# Substitutions in a nanobody directed at an IrrE N-terminal-like domain-containing protein

The target was an IrrE N-terminal-like domain-containing protein from Chloroflexota, possibly represented here by a single domain.

Target sequence: MALHDKVLPEDRVVASELTEALRGALVQDTLPCAAAFRLAEERNLPPLAVGQAADALEIRLSACQLGLFGYPGHAKGWATVAERPVSPALKAALLAAAGENRRLTCSQLWELAAQWEVPRLQLGHVADQLGIKIEGCQLGAF

Starting nanobody (VHH), numbered sequentially rather than by an antibody scheme: QVQLQESGGGLVQAGGSLRLSCAASGSDVSDDPMGWYRQAPGKQREFVAISGVDDTLYAGSVKGRFTISRDNAKNTVYLQMNSLEPEDTAVYYCNVVDEERNYWGQGTQVTVSA

Backbone model:
Amino acid sequence: MALHDKVLPEDRVVASELTEALRGALVQDTLPCAAAFRLAEERNLPPLAVGQAADALEIRLSACQLGLFGYPGHAKGWATVAERPVSPALKAALLAAAGENRRLTCSQLWELAAQWEVPRLQLGHVADQLGIKIEGCQLGAF
Amino acid sequence: QVQLQESGGGLVQAGGSLRLSCAASGSDVSDDPMGWYRQAPGKQREFVAISGVDDTLYAGSVKGRFTISRDNAKNTVYLQMNSLEPEDTAVYYCNVVDEERNYWGQGTQVTVSA
């Protein structure tokens, strides 16, 4: 199933109103993850629809809230949390959540972050350190 | 190979307290994180609390009401549950996490009546 099949009204054609909204939300010519989610909420669209529209318009996504992409000059976005000691309790909770497969989706990590009252960026960092594969970007970037 | 046995569950009125115990056998777990999860009927298992080697983490829904503690001499972890609400009704499972796998107990039922 192709990424674009689910949400755009026709092959990669983006409605003029959504195009204008996306271009108005850019920061340094990219669309931050948080801004994409705000747009999705304001317009009652699935987050994936916003990500697919950005892709069709060749707009790069940035500032992944889990730290995985869109940080110019850095491979990942964890510079602000990388020097913190990693909590043994947080490591253990993530390993239990990921199970033997060592996989968690973007949306699962967001739910865990909310339930555990831990910043998303920190959780993405610890998951990466544990070798947990983070998959299923809600915007379709990974 | 670690075996976990939970105890201390039961029926309690809202506002009441219970203390759960989880005894580990087969291996010394004093250096392993130990925790509690719960599963209500029709729901997925959810995190409650975990005791790391030198820290703890609680789910937001139980913070301030539940306290996890350990007695390494007895190879046991405890969950003190205060101010219980009907929404706390679930089977509570003990967990030990090591590098290779998670170990789970059979669970103990906690029922909180209105």
């Amino acid at each position: 199933m192709a990424l674009h099949d689910k949400v755009l009204p026709e092959d990669r054609v983006v409605a003029s109103e959504l195009t204008e909204a996306l271009r108005g939300a850019l920061v340094q010519d990219t669309l931050p993850c948080a801004a994409a989610f705000r747009l999705a909420e304001e317009r009652n669209l699935p987050p994936l629809a916003v990500g697919q529209a950005a892709d069709a318009l060749e707009i790069r996504l940035s500032a992944c809230q889990l730290g995985l992409f869109g940080y110019p000059g850095h491979a990942k976005g964890w510079a602000t949390v990388a020097e913190r000691p990693v909590s043994p309790a947080l490591k253990a909770a993530l390993l239990a959540a990921a199970g033997e497969n060592r996989r968690l989706t973007c949306s699962q990590l967001w739910e865990l972050a909310a339930q555990w009252e831990v910043p998303r960026l920190q959780l993405g960092h610890v998951a990466d350190q544990l070798g947990i594969k983070i998959e299923g970007c809600q915007l379709g970037a990974f | 190979q670690v075996q976990l046995q939970e105890s201390g569950g039961g029926l309690v009125q809202a506002g009441g307290s219970l203390r759960l115990s989880c005894a580990a056998s087969g291996s010394d777990v004093s250096d392993d994180p130990m925790g509690w999860y719960r599963q209500a009927p029709g729901k997925q298992r959810e995190f409650v609390a975990i005791s790391g080697v030198d820290d703890t983490l609680y789910a937001g829904s139980v913070k301030g009401r539940f306290t996890i503690s350990r007695d390494n001499a007895k190879n046991t972890v405890y969950l003190q549950m205060n101010s219980l609400e009907p929404e706390d009704t679930a089977v509570y499972y003990c967990n030990v996490v090591d590098e290779e796998r998670n170990y789970w107990g059979q669970g103990t039922q906690v029922t909180v009546s209105a």

All structures and binding effects below were computed, not measured, and experiments might show something different.

## D55Y

The CDR2 substitution D55Y was predicted to be strongly deleterious, and the starting design remained the parent. Binder D55 had hydrogen-bonded to target S87 and the backbone of A89 while packing against P88 and A89. The mutant could not be placed on the target with confidence. A short carboxylate is well suited to accepting hydrogen bonds where a loop enters a helix, as it does here, and a bulky tyrosine probably could not reproduce that geometry.

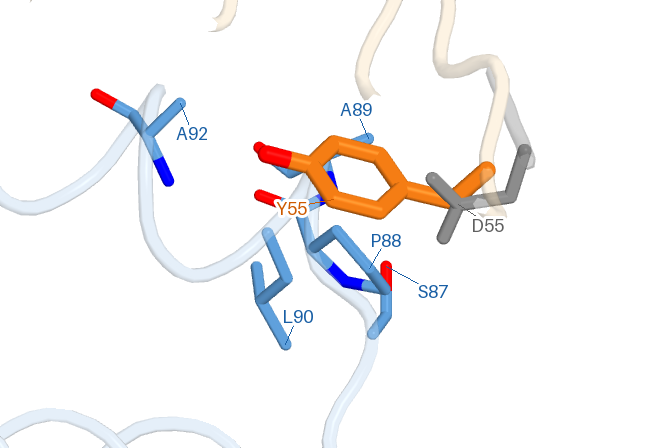
D55Y near target S87, P88 and A89, with the mutant overlaid on the parent's pose, the old side chain in gray, the new in orange and target residues in blue. In every panel, a dashed line is a polar contact in that particular model; the text follows the consensus of the predictions, so the two can differ.

## N102T

N102T, in CDR3, was predicted to be beneficial and gave a new parent. The asparagine had only grazed target L95, A96 and G99, and the threonine made only a marginal contact with A96. These contacts did not explain the gain. Threonine's preference for an extended backbone may have suited this stretch of the nanobody.

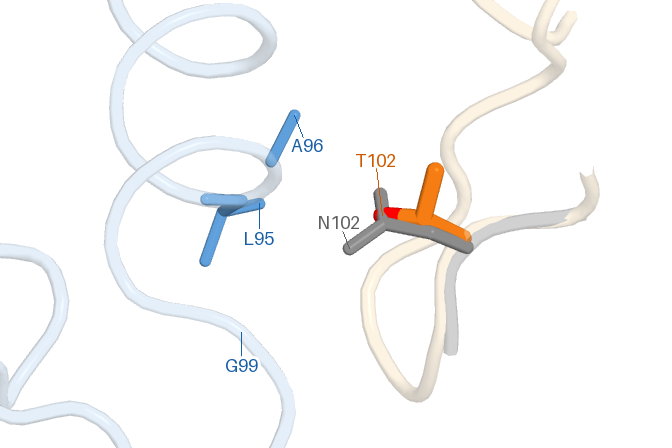
N102T beside target L95, A96 and G99.

## L57V

Shortening a CDR2 side chain with L57V was predicted to be severely deleterious, so leucine was kept. In the parent, binder L57 lay against the hydrophobic side chains of target L90 and W116, whereas the mutant had no reliable binding pose. Valine is also nonpolar, but it is a carbon shorter and branches next to the backbone, which probably left it unable to fit this patch.

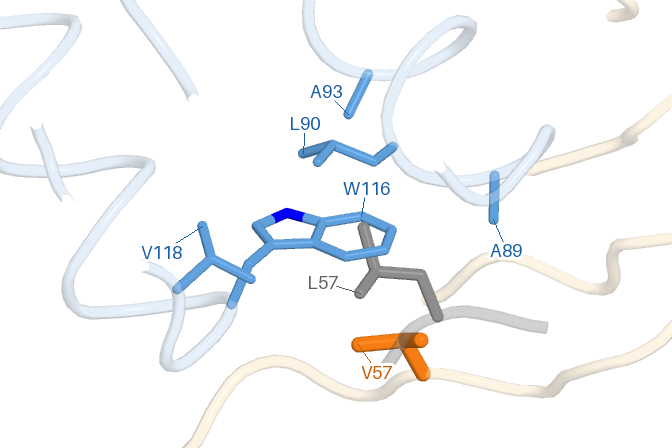
L57V with target A89, L90, A93, W116 and V118.

## P33A + G52S + D54E

The combination P33A + G52S + D54E was predicted to be beneficial, and all three substitutions were carried forward. In CDR1, replacing P33 with alanine reduced packing on target A92 to a light touch. In CDR2, G52 had scarcely reached target P88 and A89, and D54 had made no persistent contact, but S52 and E54 both packed on P88.

The added side-chain atoms may have covered the proline ring well enough to outweigh the loss at A92, although no one substitution could be credited.

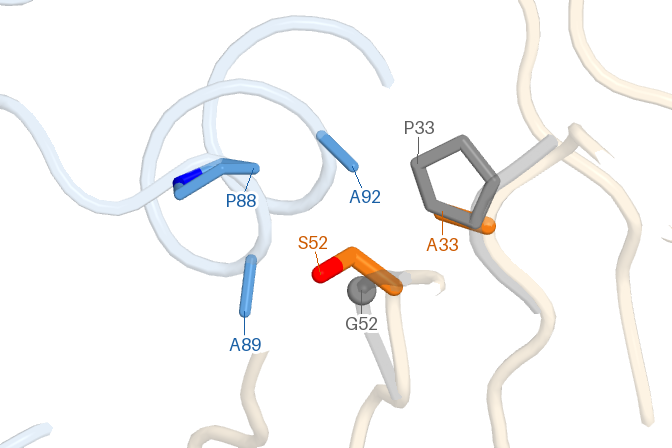
G52S and P33A near target P88, A89 and A92.

## T56A + N95L

A beneficial effect was predicted for T56A + N95L, which became the parent. Binder position 56 in CDR2 brushed target A89 both before and after, and position 95 at the base of CDR3 did the same with target A96. The visible change lay elsewhere, as binder L57 now also packed on A89.

Both substitutions removed polar groups near target alanines, and A56 may have let its neighbour settle closer. Their separate contributions were unresolved.

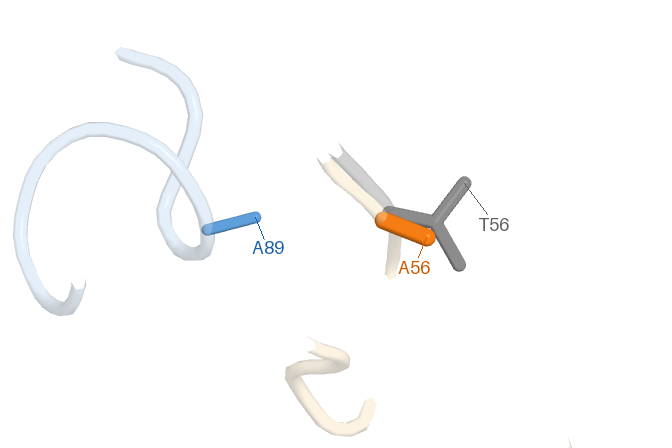
T56A next to target A89.

## R101E

The CDR3 charge reversal R101E was predicted to be neutral and was not adopted. Binder R101 had formed a salt bridge with target E100, while the glutamate had no lasting target contact. The ion pair thus appeared dispensable, perhaps because charges on exposed loops are already well solvated by water.

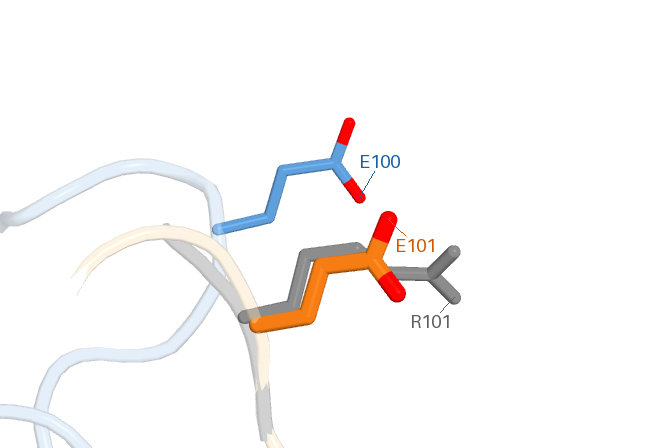
R101E and target E100.

## L57I

L57I was predicted to be deleterious, and the parent was retained. Isoleucine packed on the same target residues as leucine, namely A89, L90 and W116, but binder I50 lost its packing on A89.

Since the two side chains are isomers, shape was the likely cause. Isoleucine and valine both branch at the β-carbon and both fared worse than leucine, suggesting that this patch favored a side chain that branches farther out.

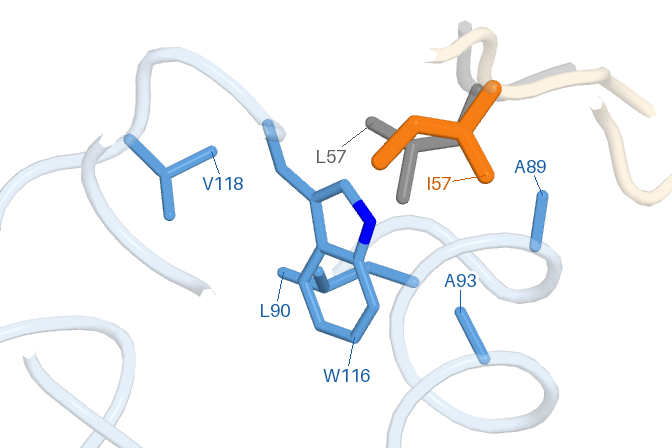
L57I among target A89, L90, A93, W116 and V118.

## I50F + S52D + T102I

For I50F + S52D + T102I the prediction was strongly deleterious, and none of the three was kept. In the parent's CDR2, I50 packed across target A89, A92 and A93, and S52 rested on P88. Binder T102 lay just within reach of target L95 and A96.

No dependable pose emerged for the mutant. Phenylalanine may have been too large for the close approach to the alanine-rich helix, or aspartate may have put a charge against the proline, but neither explanation was tested alone.

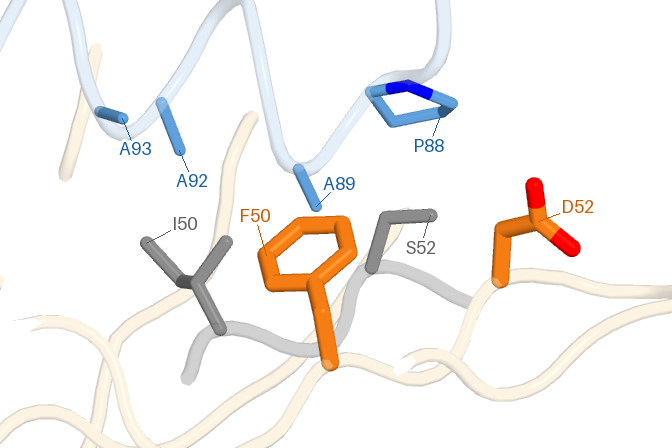
I50F and S52D facing target P88, A89, A92 and A93.

## E54D + T102N

Restoring two starting residues with E54D + T102N was predicted to be neutral, leaving the parent in place. The shorter D54 lost its packing on target P88, and binder V97 ceased to pack on A92. Meanwhile, binder N102 packed on target A96 and hydrogen-bonded to its backbone.

These gains and losses may have cancelled. Asparagine had made no such bond in the starting design, so the earlier advantage of threonine may have depended on the surrounding sequence.

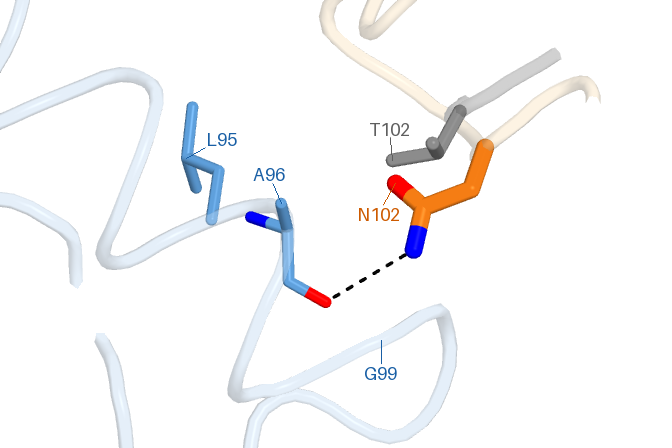
T102N near target L95, A96 and G99.

## D55E + T102N

D55E + T102N was predicted to be deleterious and was set aside. Binder E55 still hydrogen-bonded to target S87 and also packed on it, but it lost both the packing and the backbone hydrogen bond at A89. Binder N102 again packed on target A96 and bonded to its backbone. Elsewhere, binder E54 left P88, and V97 exchanged A92 for A96.

Because T102N had been tolerated in the preceding mutant, D55E was the likelier cause, though it was not isolated. Its extra methylene probably carried the carboxylate too far to engage S87 and A89 together.

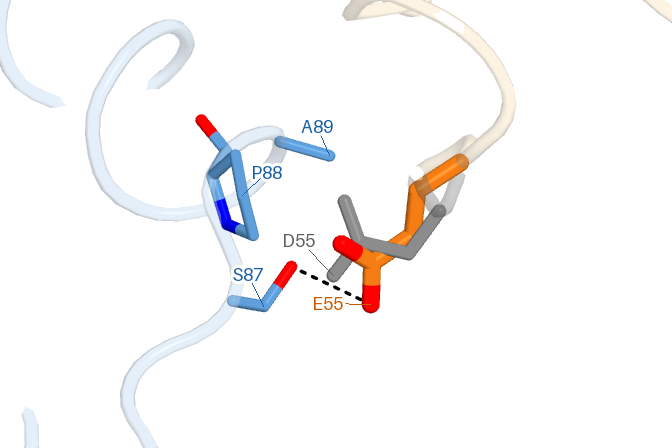
D55E with target S87, P88 and A89.

## L95P + E99I + T102N

The CDR3 mutant L95P + E99I + T102N was predicted to be deleterious, so the parent stood. Binder L95 had lightly touched target A96, and T102 had touched target L95 and A96, but neither P95 nor N102 held a steady contact. The backbone of binder E99 had hydrogen-bonded to target R102, which I99 only skimmed. Binder V97 lost its packing on A92, while S52 gained packing on A89.

Losing a bond made by the backbone suggested that the loop had shifted. Proline may have distorted the strand entering CDR3, or removing an acid near the target arginine may have mattered.

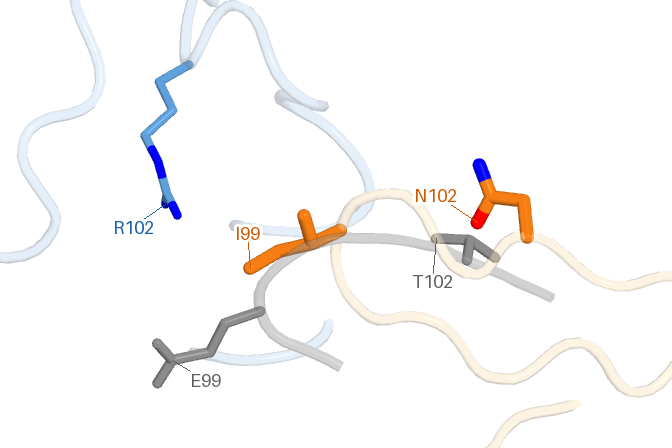
E99I and T102N with target R102, the parent overlaid on the mutant's pose.

## A33H + I50A + D55S

A strongly deleterious effect was predicted for A33H + I50A + D55S, which was discarded. The parent's A33 had barely reached target A92, its I50 had covered A89, A92 and A93, and its D55 had bonded to S87 and the A89 backbone.

The mutant's position on the target was uncertain. Alanine removed most of a nonpolar side chain, serine lacked aspartate's charge and reach, and histidine added bulk near the helix. Any of these could have contributed.

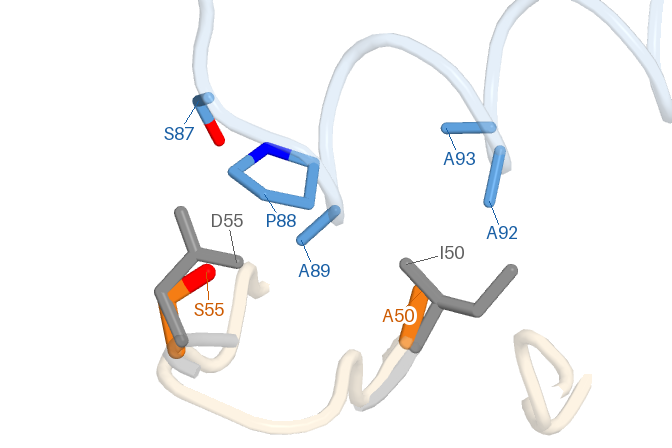
D55S and I50A near target S87, P88, A89, A92 and A93, with the mutant overlaid on the parent's pose.

## I50V + D55T + E100R

I50V + D55T + E100R was predicted to be highly deleterious and did not replace the parent. Here too, no trustworthy pose was obtained. Valine offered less surface than binder I50 for covering the target alanines, and threonine lacked the carboxylate with which D55 could engage S87 and A89. Binder E100, in CDR3, had been in slight contact with target R102, so arginine there may have introduced repulsion. The three effects could not be separated.

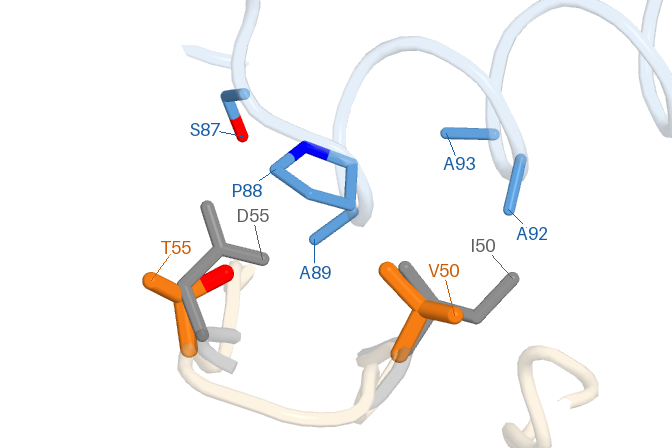
I50V and D55T near target S87, P88, A89, A92 and A93, with the mutant superimposed on the parent's pose.

## Y58S + V97S

Introducing two serines with Y58S + V97S was predicted to be deleterious, and the parent was kept. Binder Y58 in CDR2 had only skirted target Q115 and W116, and S58 retained a faint contact with W116. In CDR3, V97 had packed on target A92 and L95, whereas S97 made no stable contact.

A small polar side chain is a poor partner for that nonpolar surface, making V97S a plausible cause. Removing the tyrosine could also have weakened the nanobody's own packing.

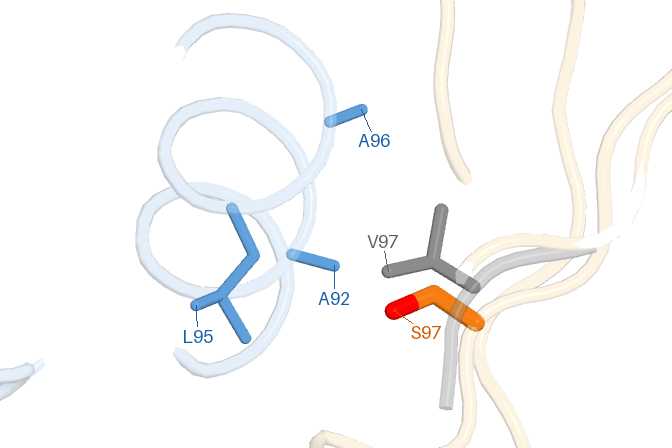
V97S opposite target A92, L95 and A96.

## D98N

D98N was predicted to be neutral and was not carried forward. This CDR3 residue had only a glancing contact with target L95 as aspartate, and with L95 and R102 as asparagine. Its charge apparently mattered little at the edge of the interface.

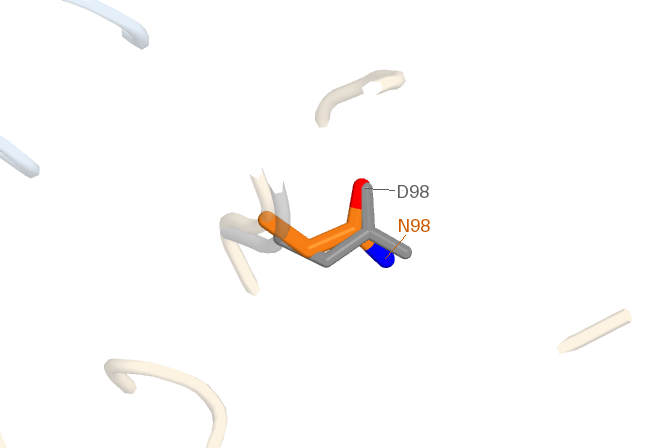
D98N, with no target residue near enough to be drawn.

## S52T + D98S

The prediction for S52T + D98S was neutral, and the parent was unchanged. Binder T52 kept serine's packing on target P88 and extended it to A89, and binder D55 gained packing on P88. S98 lost aspartate's faint contact with target L95. The additional packing brought no net predicted benefit, and both positions seemed to tolerate these small polar replacements.

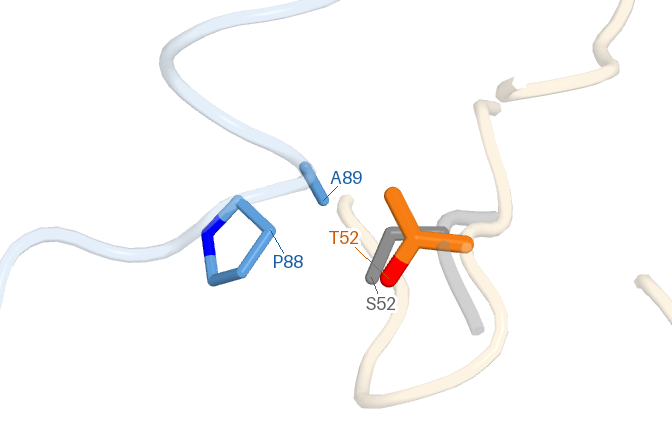
S52T beside target P88 and A89.

## The resulting design

The best design overall was the parent established by T56A + N95L, which also carried P33A, G52S, D54E and N102T. It was predicted to bind far better than the starting nanobody, and its interface was modelled with confidence.

Final sequence: QVQLQESGGGLVQAGGSLRLSCAASGSDVSDDAMGWYRQAPGKQREFVAISSVEDALYAGSVKGRFTISRDNAKNTVYLQMNSLEPEDTAVYYCLVVDEERTYWGQGTQVTVSA

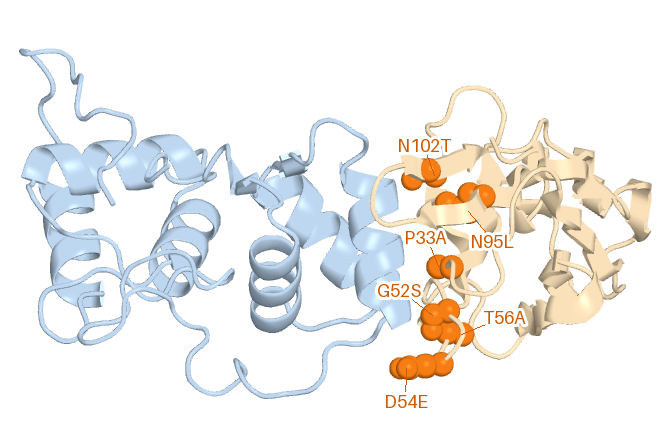
The final complex, with the target in pale blue, the binder in pale orange and side chains that differ from the start as orange spheres.

## What the predictions favored

The interface centred on the nonpolar face of the target helix beginning at P88, together with W116. The predictions favored aspartate at binder position 55, bonding to target S87 and the A89 backbone, and leucine at 57, packing on A89, L90 and W116. They also appeared to favor binder I50 against A89, A92 and A93, and V97 against A92 and L95, although these were only varied in combination. Serine or threonine at binder position 52 suited target P88.

Binder E99 supplied a backbone hydrogen bond to target R102. In the framework, F47 packed on target A93 and W116, G60 made a backbone hydrogen bond with Q115, and K63 formed a salt bridge with E117, but the importance of these three was untested. Binder positions 98 and 101 tolerated changes of charge.

The predictions argued against tyrosine at binder position 55 and β-branched residues at 57. With less certainty, they disfavored other replacements of D55, larger or smaller residues at 50, aspartate at 52, proline at 95 and serine at 97. Overall, they favored closely fitting aliphatic side chains along the helix and a short acidic one at its start.